Engineer: The target is a BNR/Asp-box repeat protein from Actinomycetota.

Target sequence: MTGTSLVFVECALGIVAVDLDGEAVVGFASDARLERPALELALPLVLDADVHGSTVVAVVDRRPPLIVSSDGGGSWREAGGGLPPGRAVAISPQHPDRILFATAERLYLSEDGGRFWRALAPELIDVTRVAWDAGE

Starting binder: NQEVIDALAEELAEKLEEALEAFREAIKGKSKKEKKRIRDEYNQLMLRILKKFYKRAKELRSKELASRAKALLRAALEEVFAN

Backbone model:
């Protein structure tokens, strides 16, 4: 993997850019586009979801806060055991094993399709959306 | 409680200016790589400072304090991003 990995976070400050390599807020990105087509999932308590191919990741309003499907939503496994209540999720379009998950105050990254998660250094405020930079 | 809101906003501005002064000193004579590391550290410091005041804004149910705190932080971070 070459180059800088950049993600966008909608939060109380507006939209900020976070550099994953440095694990730091590096700028404001008020013109970034974080919206994506809504996913209709036949599941209760879904707060946000993303899809790449047959992989679906959803934030659910319970513990653990994530579920993952490898068959387009036909079956699900729990993910993110031990993580706080979630707000948002995004799958890297360039590297779909990389998944960004946000609580109201923190970002978490998985590099293995949602099996292991690590907290990123930035402490944020009222996170509502996340997105990968499309040029990654 | 406008006087309280004004006092908190002034305290935040002072703390952010203190952090900016420390940042300006810390980057003197530093390499490009070292400056990046220092910028990243000071961005996080300023966000932690704001978080305390944003918590106070929520406790006071003051959208005005939250808005002013956001504006003060944006101005401070823009200087750090520029260096």
């Amino acid at each position: 993997m070459t180059g800088t990995s950049l993600v966008f976070v909608e939060c109380a400050l507006g939209i900020v850019a976070v550099d994953l390599d440095g694990e730091a807020v590096v700028g404001f990105a008020s013109d970034a586009r974080l919206e994506r087509p809504a996913l209709e999932l036949a599941l209760p308590l879904v707060l946000d979801a993303d899809v790449h191919g047959s992989t679906v990741v959803a934030v659910v309003d319970r513990r653990p806060p994530l579920i993952v499907s490898s068959d387009g939503g036909g079956s699900w496994r729990e993910a993110g055991g031990g993580l706080p209540p979630g707000r948002a999720v995004a799958i890297s379009p360039q590297h779909p094993d990389r998944i960004l998950f946000a609580t109201a105050e923190r970002l978490y990254l998985s590099e293995d399709g949602g099996r292991f998660w690590r907290a990123l250094a930035p402490e944020l405020i009222d996170v509502t959306r996340v997105a990968w930079d499309a040029g990654e | 409680n406008q006087e309280v809101i004004d006092a908190l906003a002034e305290e935040l501005a002072e703390k952010l200016e203190e952090a900016l002064e420390a940042f300006r000193e810390a980057i003197k004579g530093k390499s490009k790589k070292e400056k990046k590391r220092i910028r990243d550290e000071y961005n996080q410091l300023m966000l932690r400072i704001l978080k305390k005041f944003y918590k106070r804004a929520k406790e006071l149910r003051s959208k005005e304090l939250a808005s002013r705190a956001k504006a003060l932080l944006r101005a401070a971070l823009e200087e750090v991003f520029a260096n």

Analyst: Every structure here, and every gain, loss or lack of change, is a computed estimate rather than a measurement.

Engineer: The first trial is L50Y, in the binder's helix 2. What does the leucine touch, and how does tyrosine fare?

Analyst: The starting binder has no reliable placement on the target, so its contacts are unknown. Predicted binding is weaker with tyrosine. The variant cannot be placed either, leaving no structural explanation.

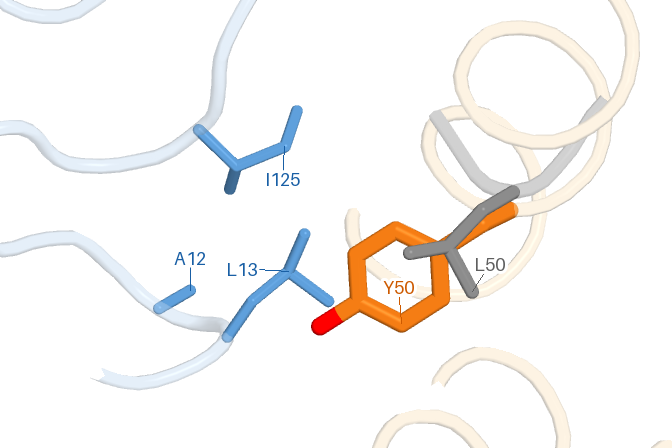
Binder mutation L50Y, with the old side chain gray, the new one orange, and target Ala12, Leu13 and Ile125 blue. Dashes in these pictures mark polar contacts in a single prediction; the text goes by what most predictions agree on, which may be fewer bonds.

Engineer: What about Y54Q in helix 2 with L77I in helix 3?

Analyst: The calculation disfavors the pair. The pose stays uncertain, and neither mutation can be singled out.

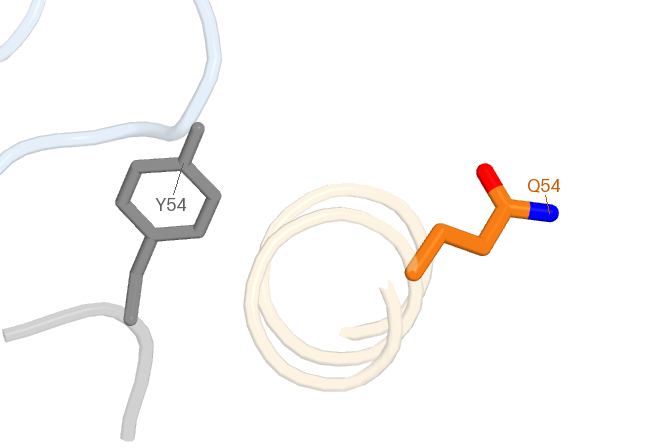
Y54Q, with the old binder laid onto the new pose and no target residue near enough to draw.

Engineer: And R74W with F81Q, both in helix 3?

Analyst: Predicted binding is about the same, still without a dependable pose. The starting binder remains the current lead.

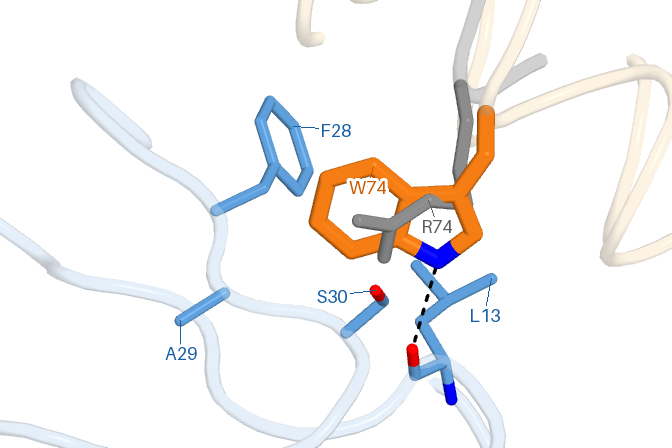
R74W beside target Leu13, Phe28, Ala29 and Ser30.

Engineer: How does L47A, in helix 2, do?

Analyst: It is disfavored. Alanine offers less hydrophobic surface, which may matter, but there are no trustworthy contacts to confirm that.

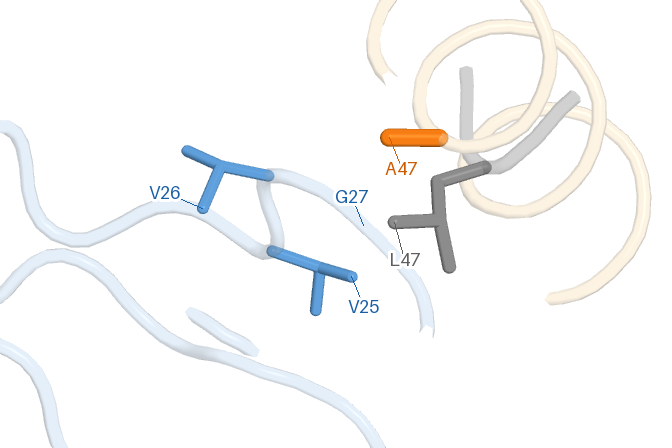
L47A near target Val25, Val26 and Gly27, with the old binder laid onto the new pose.

Engineer: K70H puts a ring in place of a flexible lysine in helix 3. What happens?

Analyst: Predicted binding weakens. With the placement unresolved, the cause is unclear.

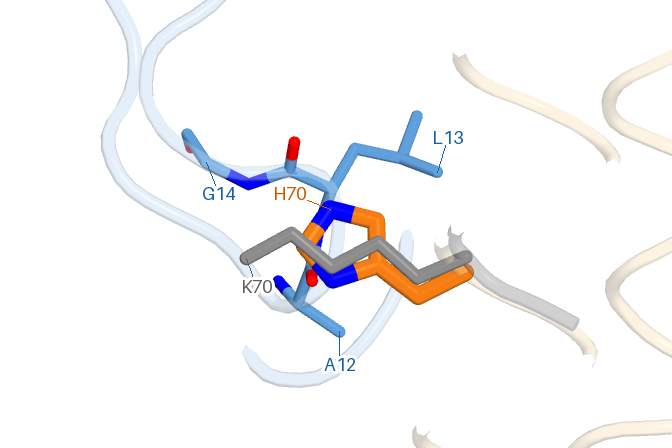
K70H beside target Ala12, Leu13 and Gly14.

Engineer: What if F81Y adds a hydroxyl near the end of that helix?

Analyst: The calculation disfavors it, again with no settled pose to explain why.

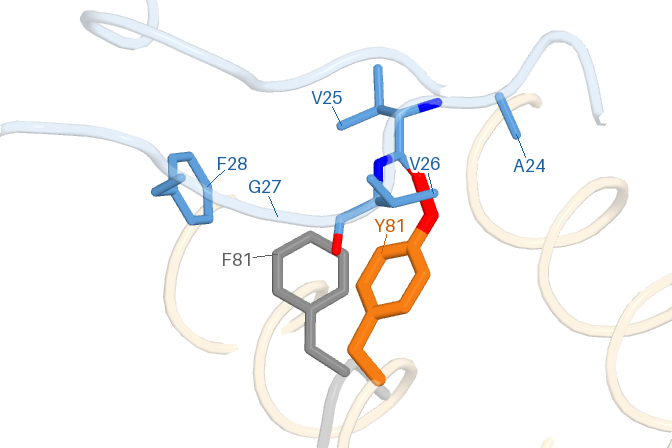
F81Y alongside the target stretch from Ala24 to Phe28.

Engineer: What does L47I do?

Analyst: Predicted binding is stronger, and this becomes the current lead. The binder now has a credible pose, with its Ile47 against the target's loop residues Leu13 and Ile125. Isoleucine branches closer to the backbone than leucine, a shape that may fit this hydrophobic patch better.

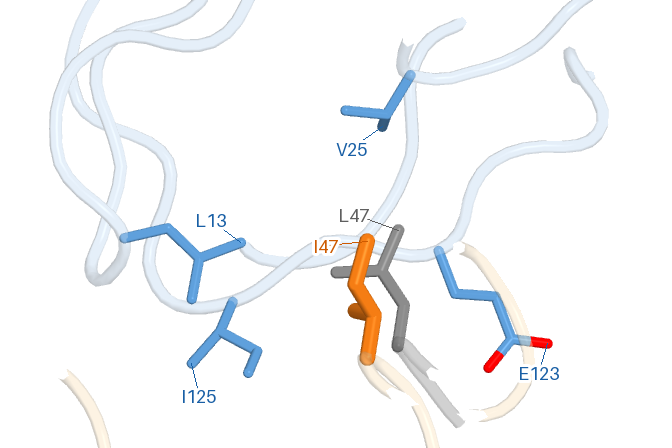
L47I among target Leu13, Val25, Glu123 and Ile125.

Engineer: Next is L73T, in helix 3.

Analyst: Binder Leu73 rests against target Leu13. With threonine, predicted binding is far stronger, so the mutation is carried forward. Thr73 keeps that contact, and binder Leu50 and Leu77 now reach the same target leucine. The smaller side chain probably lets both helices close around it.

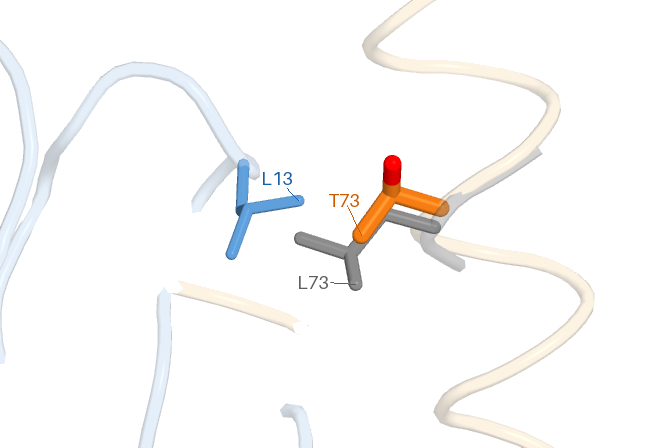
L73T next to target Leu13.

Engineer: How about I47L with R48V, in helix 2?

Analyst: Binder Ile47 contacts target Leu13, Val25 and Ile125, while binder Arg48 only grazes target Glu123. The pair is disfavored. Leu47 retains just target Val25, binder Thr73 and Leu77 lose target Leu13, and binder Gln44 loses its packing with target Pro122. That fits the earlier preference for isoleucine over leucine, although R48V may contribute.

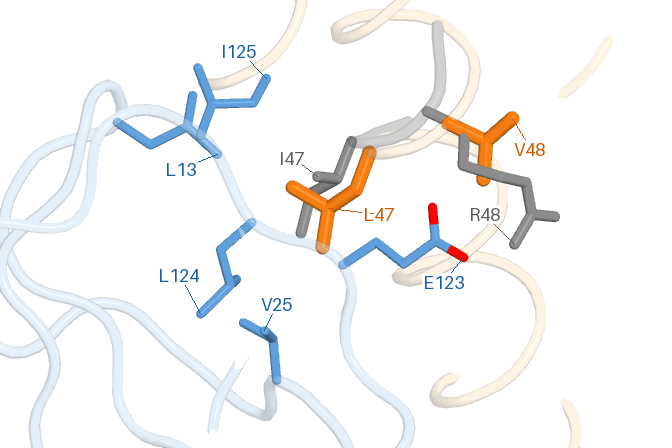
I47L and R48V with target Leu13, Val25, Glu123, Leu124 and Ile125.

Engineer: Suppose L50Y is paired with S67E, in helix 3.

Analyst: Binder Leu50 lies against target Leu13 and Ile125, and binder Ser67 has no lasting contact. The calculation favors this pair, making it the current lead. Tyr50 keeps the leucine's partners and adds target Ala12, while Glu67 stays off the interface.

Nearby contacts shift too. Binder Tyr54 gains target Asp126, binder Lys70 moves from target Ala12 to Leu13, binder Ile47 loses target Leu13, and binder Lys51 gives up a salt bridge to target Glu123. Since L50Y alone is disfavored in the starting binder, the ring may need the setting that Ile47 and Thr73 provide, but an effect of S67E cannot be excluded.

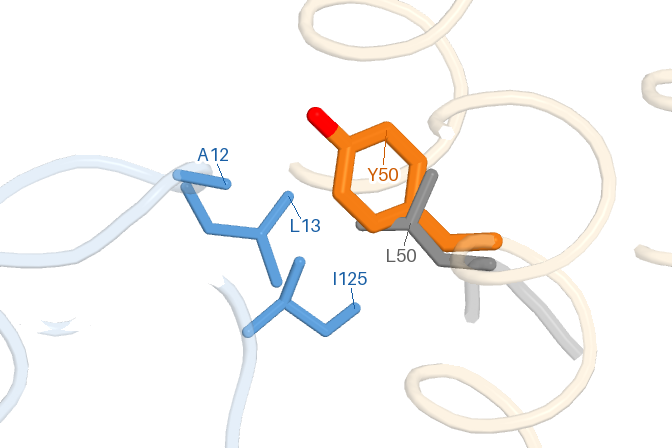
L50Y beside target Ala12, Leu13 and Ile125.

Engineer: What comes of N43V with I47F, both in helix 2?

Analyst: Binder Asn43 hydrogen-bonds to the backbone of target Val25, and binder Ile47 touches target Ile125. Predicted binding strengthens, and both mutations join the current lead. Val43 trades the hydrogen bond for nonpolar contact with that same strand residue, while Phe47 spans target Leu13, Val25, Leu124 and Ile125. The ring plausibly fills the hydrophobic space between strand and loops, though neither mutation is tested alone.

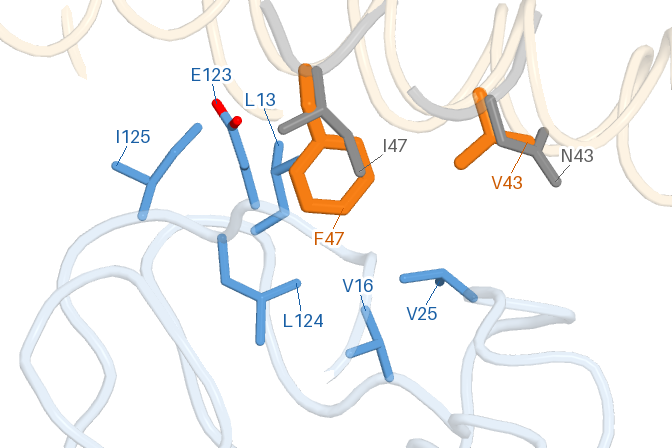
I47F and N43V amid target Leu13, Val16, Val25, Leu124 and Ile125.

Engineer: And K51R in helix 2 with A71E in helix 3?

Analyst: Binder Lys51 forms a salt bridge with target Glu105 and leans on target Ile125, while binder Ala71 has no regular partner. The prediction is essentially unchanged, so neither is kept. Arg51 still meets target Ile125 and replaces the salt bridge with a hydrogen bond to the backbone of target Leu124, perhaps an even exchange. Glu71 makes no persistent contact.

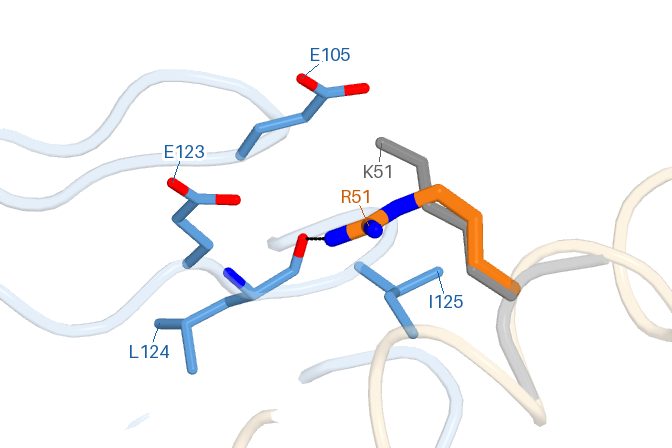
K51R near target Glu105, Glu123, Leu124 and Ile125.

Engineer: What about F47Y together with Y54N?

Analyst: Binder Phe47 occupies the hydrophobic patch, and binder Tyr54 lies across target Ala12, Ile125 and Asp126, hydrogen-bonding to the aspartate. Predicted binding is far weaker. Tyr47 loses target Val25, and Asn54 only brushes the tyrosine's former partners. Binder Gln44 also loses target Pro122, although binder Lys58 gains a salt bridge to target Asp126. A hydroxyl in nonpolar surroundings and the missing ring at position 54 could each be costly.

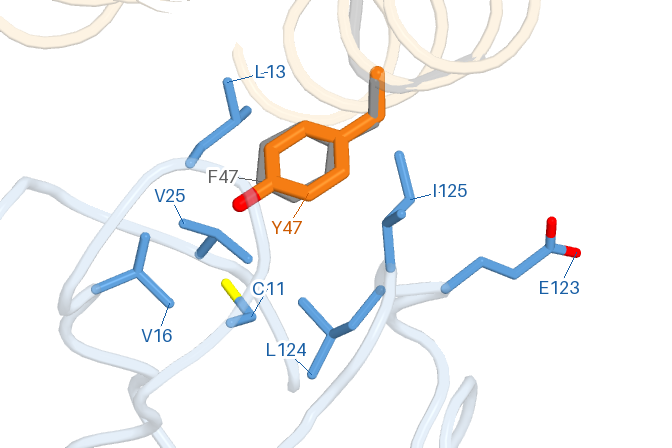
F47Y among target Cys11, Leu13, Val16, Val25, Leu124 and Ile125.

Engineer: How do R74H and F81V fare together?

Analyst: Binder Arg74 hydrogen-bonds to the backbone of target Leu13 and rests on target Phe28, while binder Phe81 covers the target strand from Val25 to Phe28. The calculation disfavors the pair. His74 keeps only target Phe28, Val81 reaches only target Val26 and Gly27, and binder Phe47 loses target Val25. Reduced coverage of the strand is a likely cause, though the two effects are not separated.

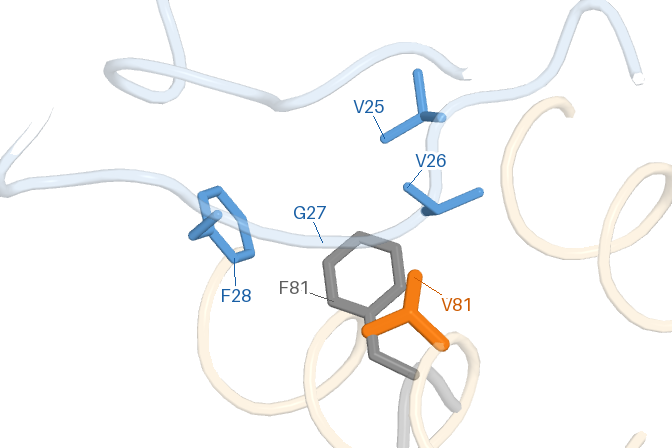
F81V beside target Val25, Val26, Gly27 and Phe28.

Engineer: Then K36V, in helix 2, with R74E?

Analyst: Binder Lys36 just skims target Gly22, and Arg74 has the same contacts as before. Predicted binding holds about level, and the current lead stays. Val36 has no stable contact, while Glu74 keeps target Phe28 without the backbone hydrogen bond. Unless the mutations offset each other, that bond seems dispensable, which points toward F81V in the previous trial.

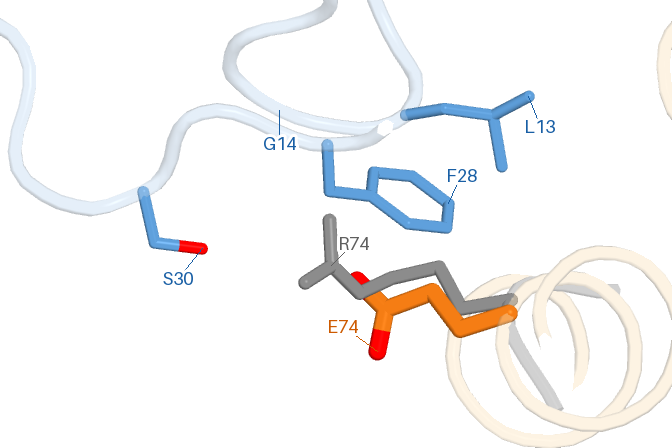
R74E with target Leu13, Gly14, Phe28 and Ser30.

Engineer: What happens with F47S and K70G?

Analyst: Binder Phe47 bridges target Leu13, Val25, Leu124 and Ile125, and binder Lys70 also touches target Leu13. Binding is predicted to be weaker. Ser47 makes only glancing contact with target Leu13, Glu123 and Ile125, Gly70 hardly reaches target Leu13, and binder Gln44 loses target Pro122. Lost hydrophobic packing probably matters, and glycine may also loosen helix 3.

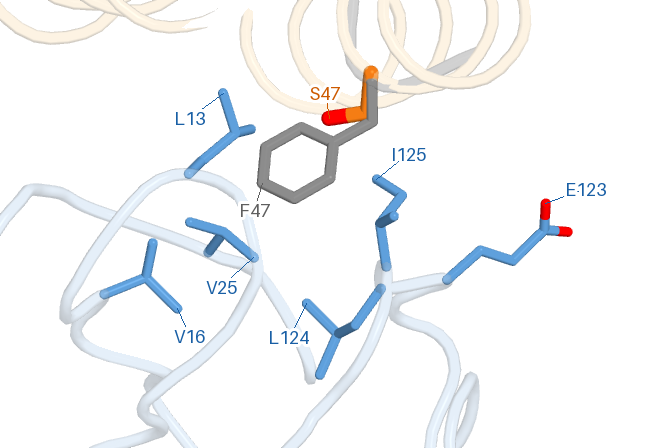
F47S amid target Leu13, Val16, Val25, Glu123, Leu124 and Ile125.

Engineer: And F47D with R74K?

Analyst: Binder Phe47 sits in that same patch, with binder Arg74 on target Leu13 and Phe28. The calculation heavily disfavors this pair, and the binder can no longer be placed reliably. Burying aspartate's charge among hydrophobic side chains is the likelier problem, since position 74 appears to tolerate even a charge reversal.

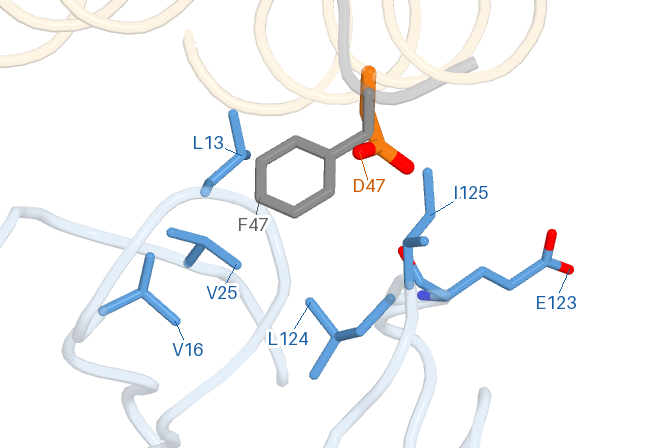
F47D with target Leu13, Val16, Val25, Glu123, Leu124 and Ile125.

Engineer: Which design is best overall?

Analyst: The one carrying N43V, L47F, L50Y, S67E and L73T relative to the start. Its predicted binding is far stronger than the starting binder's, and its interface is modelled with confidence.

Final binder: NQEVIDALAEELAEKLEEALEAFREAIKGKSKKEKKRIRDEYVQLMFRIYKKFYKRAKELRSKELAERAKALTRAALEEVFAN

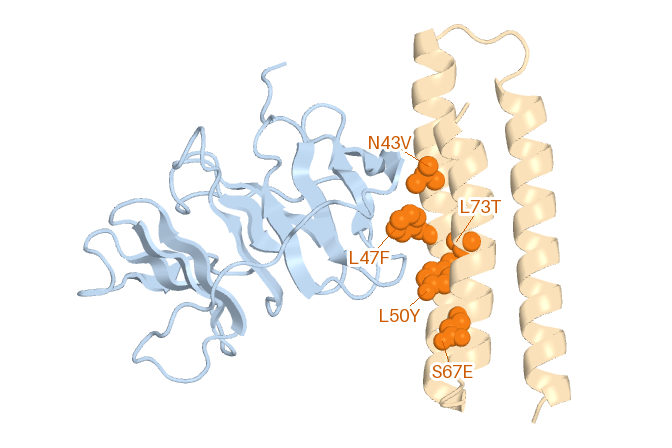
The whole final complex, with the target pale blue, the binder pale orange and side chains that differ from the start as orange spheres.

Engineer: So what does this target want from a binder?

Analyst: The predictions favor hydrophobic coverage of target Leu13, Val25 and Ile125. On binder helix 2, that means phenylalanine at 47, valine at 43 against the strand, and tyrosines at 50 and 54 across the loops. Polar contacts border this patch: binder Gln44 to the backbone of target Glu123, binder Lys51 to target Glu105, and binder Tyr54 to target Asp126.

On helix 3, they favor compact threonine at 73 beside target Leu13, and phenylalanine at 81 along the target strand from Val25 to Phe28. Binder positions 51 and 74 appear more forgiving.

The calculation argues against small, polar or charged residues at binder position 47, leucine at 73, and probably the loss of the rings at 54 and 81 or the side chain at 70. Many of these preferences rest on paired mutations, and as L50Y suggests, a side chain's value can depend on the residues around it.